The target is a sensory transduction regulator from Caloramator, or possibly one domain of it, and the binder is a nanobody of 113 residues.

Target sequence: MEIDAKALVLMKRENGVLQEELGSYEIEEGLNLVYKAYVEDGKVYLFLTTKDDVTDEEFTQIYDMYDIEKYSQMGYKVEEIDDEYNPMWCVELDFVDDHEEMQERLNDVILFHNDEMNRIYEEIR

Starting nanobody: EVQLVESGGGVVQPGGSLRLSCVASRIDVKYYIMAWYRQTPGNQRDWLATILTNGRTIYADSVKGRFTVSRDNAKNTVYLQMNSLRPEDTALYYCRDLNRGYWGQGTLVTVSS

Predicted starting complex, target first:
């Protein structure tokens, strides 16, 4: 009965301020890797990170092993985020009003990130 | 472990068509992002096409309009329909589970008059 325990809420952001909820989406796996997400100017900005704190050595290894090229092959833009304690990426998606389509796109990205992190962790830990 | 087995390669004349198949085992292709790549000797593997879990498709400019990726979930198979083939399409063709990084063994396509 804990349906909302696996939900990602997208809030509209305008001039740096969160405004209203645009939607709540069920995420099948990897929600714990989402740092934050918001919608600005019709784009979803989805911030993805590690499941736990990493060492300085792991920090470098994770960025080196993370295959960001795959995002363009999925049709998305990605940016590495500097000046964070742990590795972090921002993936940019179009916001779409169709709830099921938006949910599917979010799940595709989050599952991909989860799988990538699992692959990397199995290698370095 | 996950196995991806490509088939359908062969020799074809320029302007011809081929349909490649990628049969998966130990994964269910409907839950993963699947892609096709190709490789010529001495070069890196080039991405060609991706099919997302919701059925959306994305193509490299070099093959857009000529190649079509599709999926049959009941057969656990991903297809690459290749039309209007050119000599420069000669390569070893691979399917890939983009999420987990698994590769097939490849199937050879030769476009030659």
């Amino acid at each position: 009965m804990e349906i909302d325990a696996k939900a990602l809420v997208l809030m509209k952001r305008e001039n740096g301020v969160l405004q209203e909820e645009l939607g709540s989406y069920e995420i099948e796996e990897g929600l714990n890797l989402v740092y934050k997400a918001y919608v600005e100017d019709g784009k979803v900005y989805l911030f993805l990170t590690t499941k736990d704190d990493v060492t300085d050595e792991e920090f470098t290894q994770i960025y080196d092993m993370y295959d960001i090229e795959k995002y363009s092959q999925m049709g998305y833009k990605v940016e590495e985020i500097d000046d964070e304690y742990n590795p972090m990426w921002c993936v940019e998606l179009d916001f779409v009003d169709d709830h099921e389509e938006m949910q599917e796109r979010l799940n595709d990205v989050i599952l991909f990130h989860n799988d990538e992190m699992n692959r990397i962790y199995e290698e370095i830990r | 472990e996950v196995q991806l087995v490509e088939s359908g390669g062969g020799v074809v004349q320029p302007g011809g068509s081929l349909r490649l198949s990628c049969v998966a085992s130990r994964i269910d292709v409907k839950y993963y992002i699947m892609a096709w790549y190709r490789q010529t000797p001495g070069n890196q593997r080039d991405w060609l096409a991706t099919i997302l879990t919701n059925g959306r498709t994305i193509y490299a400019d070099s093959v857009k309009g000529r190649f079509t990726v599709s999926r049959d979930n009941a057969k656990n198979t991903v297809y690459l329909q290749m039309n209007s083939l050119r000599p420069e399409d000669t390569a070893l063709y691979y399917c890939r589970d983009l999420n987990r990084g698994y590769w097939g063994q490849g199937t050879l396509v030769t476009v030659s008059s």

The site is mostly helical. One stretch of the target presents Lys70, Gln73 and Met74, followed by a loop containing Gly75 and Tyr76. Another, from Glu101 to Glu122, is rich in acidic residues but includes Leu111 and Phe112. The starting nanobody meets these with its three CDR loops, while its framework residues Tyr37 and Trp47 rest against the target's Gln73. Numbering is sequential along each chain, with no antibody scheme. Nothing has been assayed: every structure and every effect on binding is a model's prediction.

The first variant combines N54F, R56Y and G101D. In the starting CDR2, Asn54 hydrogen-bonds to the target's Glu101 and lies against Glu104, while Arg56 hydrogen-bonds to the target's Tyr76 and sits against the similarly charged Arg105. Gly101, in CDR3, only grazes the target's Lys70. Our model estimates that these substitutions greatly boost binding, and all are carried forward. Phe54 lies across the target's Glu104, Arg105 and Asp108, Tyr56 just brushes Arg105, and the new Asp101 forms a salt bridge with Lys70. The backbone of the binder's Thr53 also gains a hydrogen bond to the target's Asp108. Broader packing, relief of repulsion and the new charge pair may all contribute.

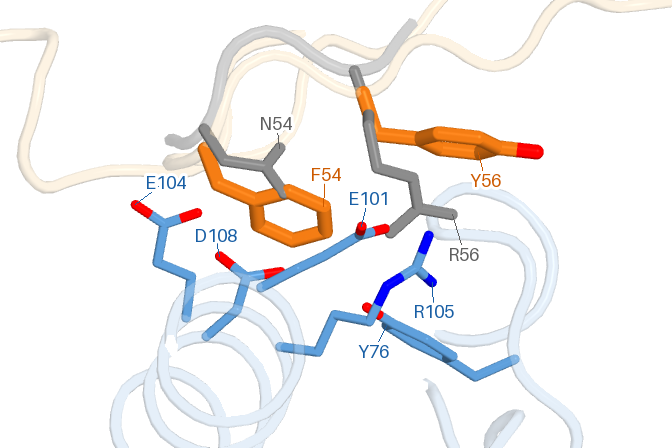
N54F and R56Y near the target's Glu101, Glu104, Arg105 and Asp108, with old side chains gray, new ones orange and target residues blue. Dashes in these pictures mark polar contacts in a single prediction; the discussion ignores those that don't recur across predictions.

Next come F54S, I58V and R100G. Phe54 covers the target's Glu104, Arg105 and Asp108, Ile58 touches Met74, and Arg100 makes only glancing contact with Asp115. In the model, this variant seems to bind far less strongly than the best design so far. Ser54 reaches only the target's Glu104, Val58 touches Met74 and Gly75, and Gly100 has no lasting contact. Thr53 loses its backbone bond as well. Removing the ring at 54 is a plausible cause, though the substitutions cannot be separated.

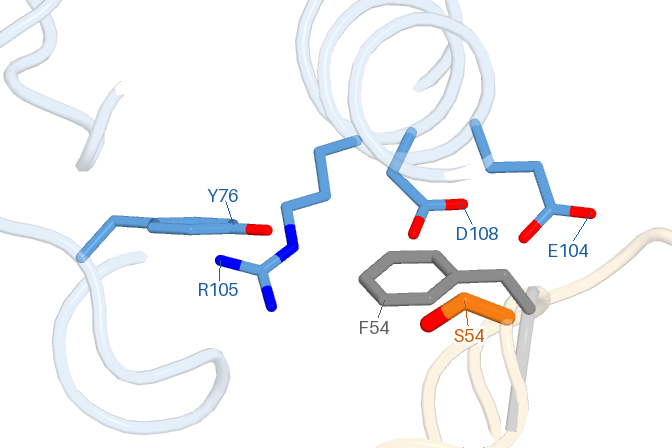
F54S beside the target's Glu104, Arg105 and Asp108.

L52K and F54P replace the leucine against the target's Met74 and the ring over Glu104, Arg105 and Asp108. Together they sharply decrease the binder's predicted affinity. The model cannot place this variant reliably, so its contacts are unknown. Lysine may suit a methionine neighbour poorly, and proline could distort CDR2.

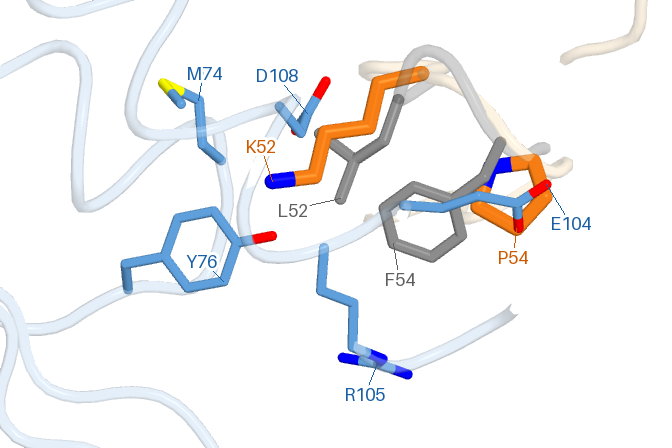
L52K and F54P overlaid on the earlier pose, near the target's Met74, Glu104, Arg105 and Asp108.

Another variant carries T53N, R96K and L98S. Thr53 hydrogen-bonds to the target's Asp108, and Arg96 lies near the positive Lys70. Leu98 bonds to Lys70 through its backbone and nestles against Lys70 and Met74. With these substitutions in place, the binder is expected to bind much worse, and no trustworthy pose emerges. Lysine keeps the positive charge at 96 and serine gives up nonpolar bulk at 98, but no contacts are available to assign a cause.

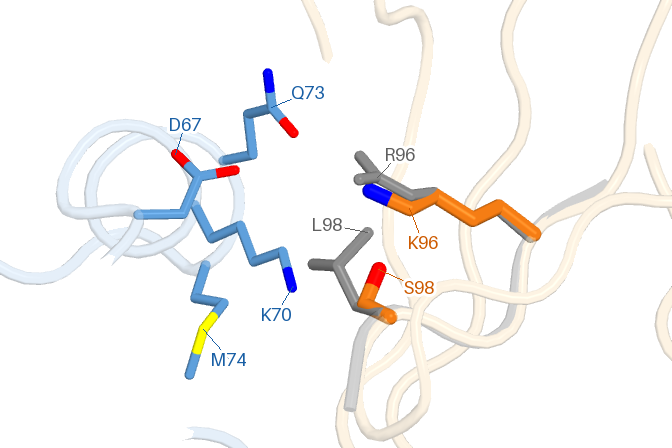
L98S and R96K overlaid on the earlier pose, near the target's Lys70, Gln73 and Met74.

Y32E, I33L and I58L alter CDR1 and CDR2. Tyr32 skims the target's Asp115, Ile33 fits against Met74, Asp108 and Phe112, and Ile58 also meets Met74. After these substitutions, the binder shows a large predicted loss in affinity, and its placement is uncertain. Glu32 might be repelled by the target's Asp115, or the leucines' different branching might spoil the fit around Met74.

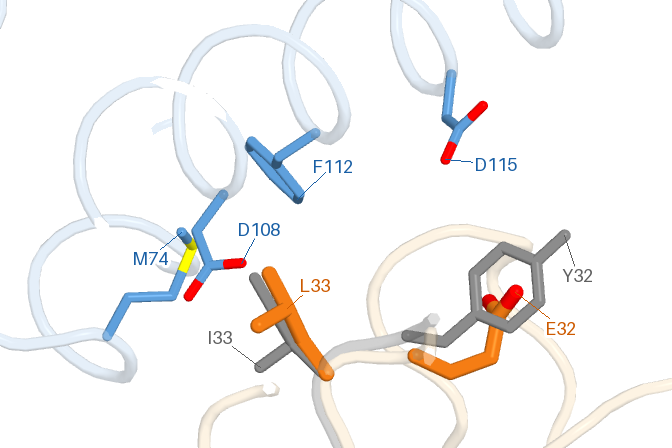
I33L and Y32E near the target's Met74, Asp108, Phe112 and Asp115.

The next set is T50R, L98A and D101S. Thr50 hydrogen-bonds to the backbone of the target's Gln73, Leu98 contacts Lys70 and Met74, and Asp101 pairs with Lys70. Our model estimates that binding is greatly diminished and offers no dependable pose. Arginine may be too long for the threonine's place, while alanine has less surface to pack and serine cannot form a salt bridge.

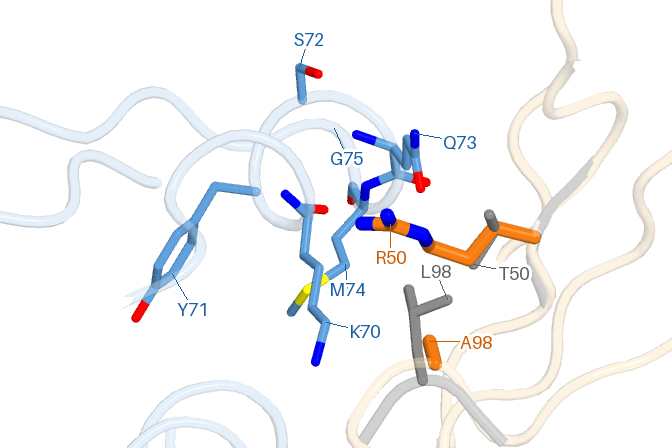
L98A and T50R overlaid on the earlier pose, near the target's Lys70, Gln73 and Met74.

D101G alone returns the aspartate paired with the target's Lys70 to the original glycine. This variant appears, by prediction, to bind less strongly than the best design so far. Gly101 holds no steady contact with the target. Because the substitution is isolated, it suggests that the salt bridge accounts for part of the first variant's gain.

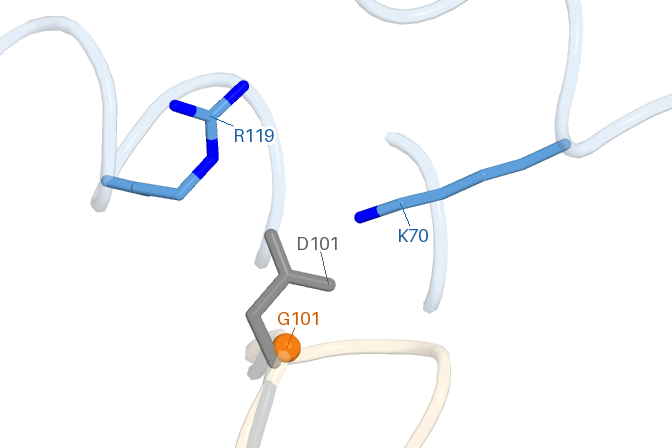
D101G with the target's Lys70 and Arg119.

Y31W, I33T and L52F are tried together. Tyr31 lightly touches the target's Leu111, Ile33 contacts Met74, Asp108 and Phe112, and Leu52 leans on Met74. These substitutions markedly decrease computed affinity and leave the binding pose unresolved. A more polar residue at 33 or a bulkier one at 52 could disturb the packing around the target's methionine, although this is conjecture.

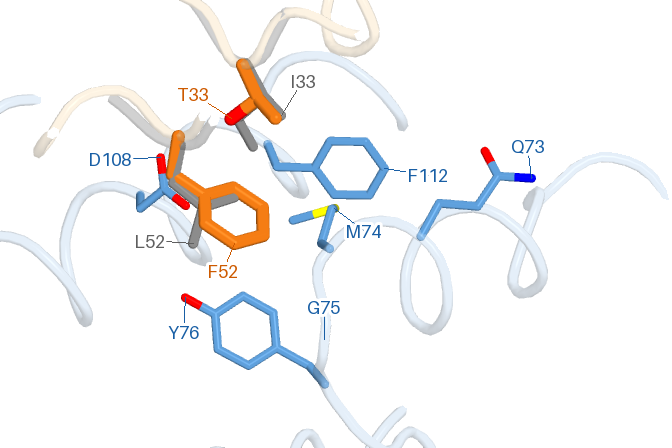
L52F and I33T overlaid on the earlier pose, near the target's Met74, Asp108 and Phe112.

N99P replaces a CDR3 asparagine that hydrogen-bonds to the target's Asp115 and lies against it and Phe112. With proline in place, the binder is predicted to bind worse. Pro99 keeps only the Phe112 contact. Elsewhere, the binder's Ile58 gains contact with the target's Gly75, and Thr53 loses its backbone bond to Asp108. Proline cannot donate a hydrogen bond, which probably makes it a poor partner for the target's Asp115.

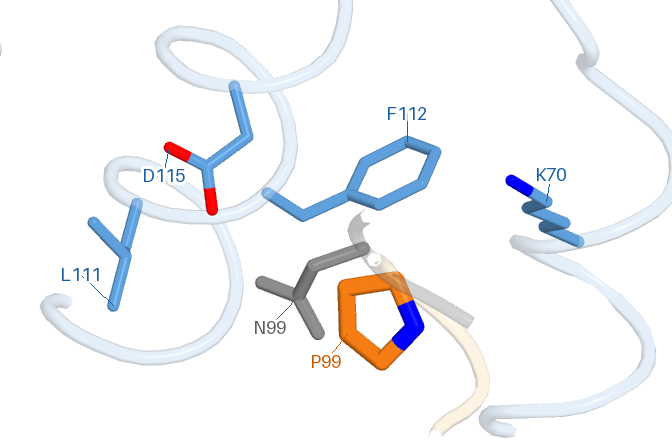
N99P near the target's Phe112 and Asp115.

T53Y changes a threonine that touches the target's Asp108 and bonds to it through both side chain and backbone. After this substitution, the binder shows a predicted gain in affinity, and Tyr53 is kept. The side-chain bond goes, but the backbone bond remains and the ring extends over the target's Leu111 and Phe112. The binder's Leu52 now reaches the target's Asp108, while Phe54 trades Arg105 for Asn107 and adds a backbone bond to Asp108. Covering the nonpolar patch probably outweighs the lost polar contact.

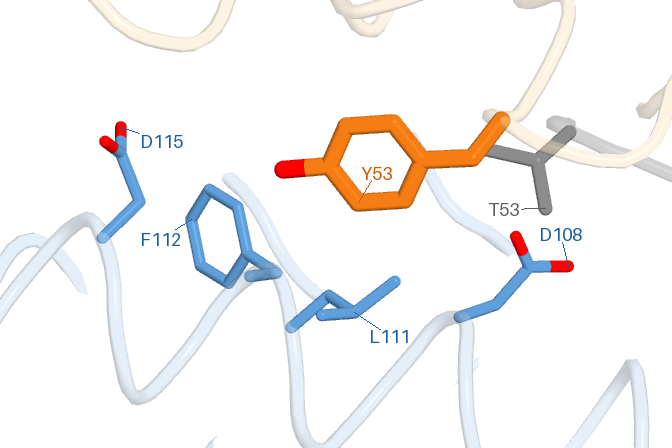
T53Y beside the target's Asp108, Leu111 and Phe112.

Y56F and I58N follow. In the best design so far, Tyr56 lies along the target's Glu101, Glu104 and Arg105 and hydrogen-bonds to Glu104, while Ile58 rests on Met74 and Gly75. Our model estimates that the pair boosts binding, and both are carried forward. Phe56 keeps the packing without the hydrogen bond. Asn58 still touches the target's Met74 and Gly75, and now bonds to the backbone of Ser72 and Gln73. The binder's Thr50 also settles against that glutamine. An amide suits exposed backbone groups and may explain the gain, but neither substitution is tested alone.

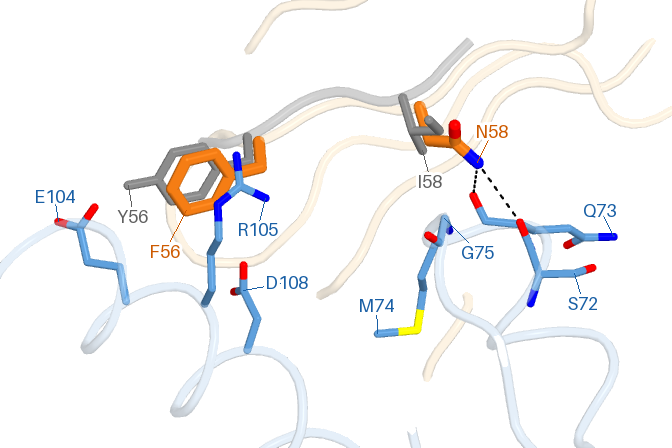
Y56F and I58N near the target's Ser72, Gln73, Met74, Glu104 and Arg105.

F54R replaces the ring that now covers the target's Glu104, Asn107 and Asp108, at a position whose backbone bonds to Asp108. The modelled variant seems to bind less strongly than the best design so far. Arg54 forms salt bridges with the target's Glu28 and Asp108, yet the Asn107 contact disappears, as do the backbone bonds from binder positions 53 and 54. Exposed charge pairs apparently do not make up for the close seating of the loop that phenylalanine allows.

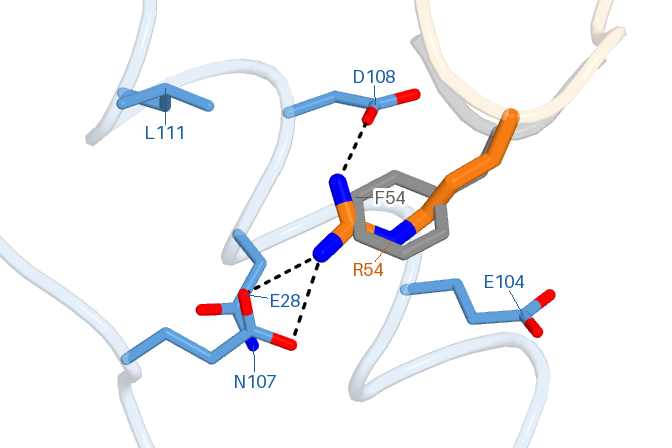
F54R near the target's Glu28, Glu104, Asn107 and Asp108.

Y53H puts a smaller, more polar ring in place of the tyrosine on the target's Asp108, Leu111 and Phe112. The change decreases the binder's predicted affinity. His53 retains all these contacts and even adds a side-chain hydrogen bond to Asp108, so the local contacts do not explain the result. Histidine may cover the nonpolar patch less well. Farther away, the binder's Arg100 loses the salt bridge with the target's Asp115 and the contact with Arg119 that it has in the best design so far.

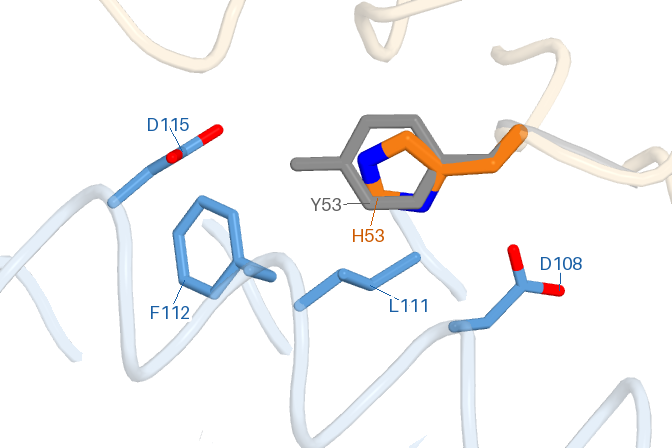
Y53H beside the target's Asp108, Leu111 and Phe112.

F56S, L98Q and R100W come as a group. Phe56 lies along the target's Glu101, Glu104 and Arg105, Leu98 holds Lys70 by packing and a backbone bond, and Arg100 pairs with Asp115 and touches Arg119. With all three in place, the binder is expected to bind far worse. Ser56 merely grazes the target's Asp108. Gln98 keeps the backbone bond and adds a bond to Gln73 but no longer packs against Lys70, and Trp100 retains only Arg119. Among other shifts, the binder's Tyr37 and Phe54 stop packing against the target's Gln73 and Asp108, respectively. The lost packing and charge pair probably exceed what the new contacts supply.

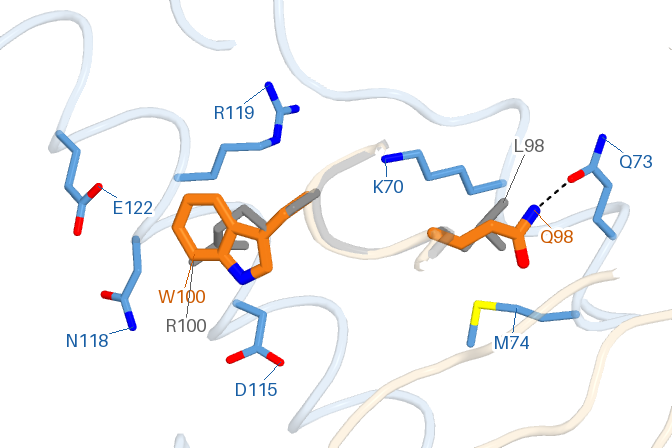
L98Q and R100W near the target's Lys70, Gln73, Asp115 and Arg119.

Y53E substitutes an acid for the ring over the target's Asp108, Leu111 and Phe112. After it, the binder shows a large computed loss in affinity. Glu53 makes none of the tyrosine's packing or backbone contacts and sits near the target's negative Glu28 and Asp108. The binder's Arg100 again loses its partners. Repulsion together with an uncovered nonpolar patch is the likely reason.

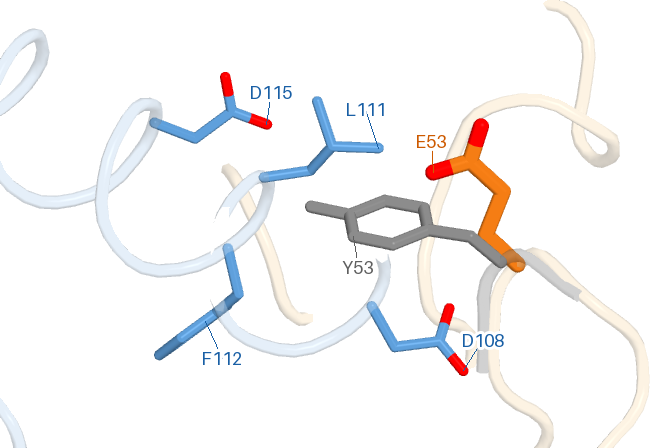
Y53E near the target's Asp108, Leu111 and Phe112.

L98P replaces the leucine that lies against the target's Lys70 and bonds to it through the backbone. Our model estimates that this greatly diminishes binding. Pro98 preserves those contacts, but the binder's Arg100 lets go of the target's Asp115 and Arg119, and Asp101 loses its salt bridge with Lys70. New contacts from the binder's Tyr53 to the target's Asp115, and from Asn99 to Phe112, apparently do not compensate. Proline's restricted backbone probably reshapes CDR3 and displaces its charged residues.

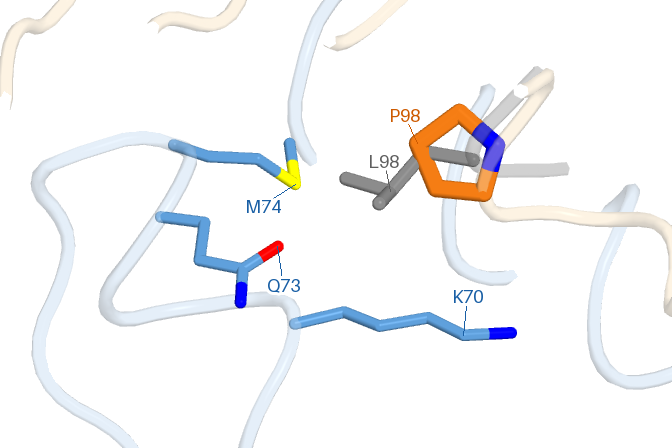
L98P beside the target's Lys70, Gln73 and Met74.

The best design overall is the one reached with Y56F and I58N. Relative to the start it carries T53Y, N54F, R56F, I58N and G101D, and it is predicted to bind far better, with a confidently modelled interface.

Final nanobody: EVQLVESGGGVVQPGGSLRLSCVASRIDVKYYIMAWYRQTPGNQRDWLATILYFGFTNYADSVKGRFTVSRDNAKNTVYLQMNSLRPEDTALYYCRDLNRDYWGQGTLVTVSS

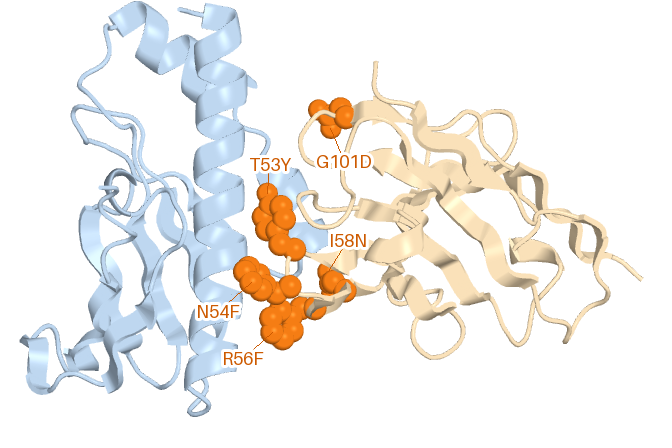
The final complex, with the target pale blue, the binder pale orange and side chains that differ from the start as orange spheres.

The predictions favor aromatic side chains in CDR2 lying along the target's acidic helix: Tyr53 over Leu111 and Phe112, Phe54 over Glu104, Asn107 and Asp108, and Phe56 along Glu101, Glu104 and Arg105, with the loop's backbone bonded to Asp108. Around the target's Gln73 and Met74, they favor Asn58 bonding to the backbone, alongside the original Ile33, Tyr37, Trp47, Thr50 and Leu52. In CDR3, they favor Leu98 and Asp101 at the target's Lys70, and a hydrogen-bond donor at 99 and Arg100 facing Asp115. Single substitutions support positions 53, 54, 98, 99 and 101; the rest depend on grouped changes or modelled contacts.

The predictions disfavor an acid or histidine at 53, arginine at 54, proline at 98 or 99, and removal of the charge at 101. An added hydrogen bond or salt bridge is no guarantee of better predicted binding when packing or contacts elsewhere in the loops are lost with it.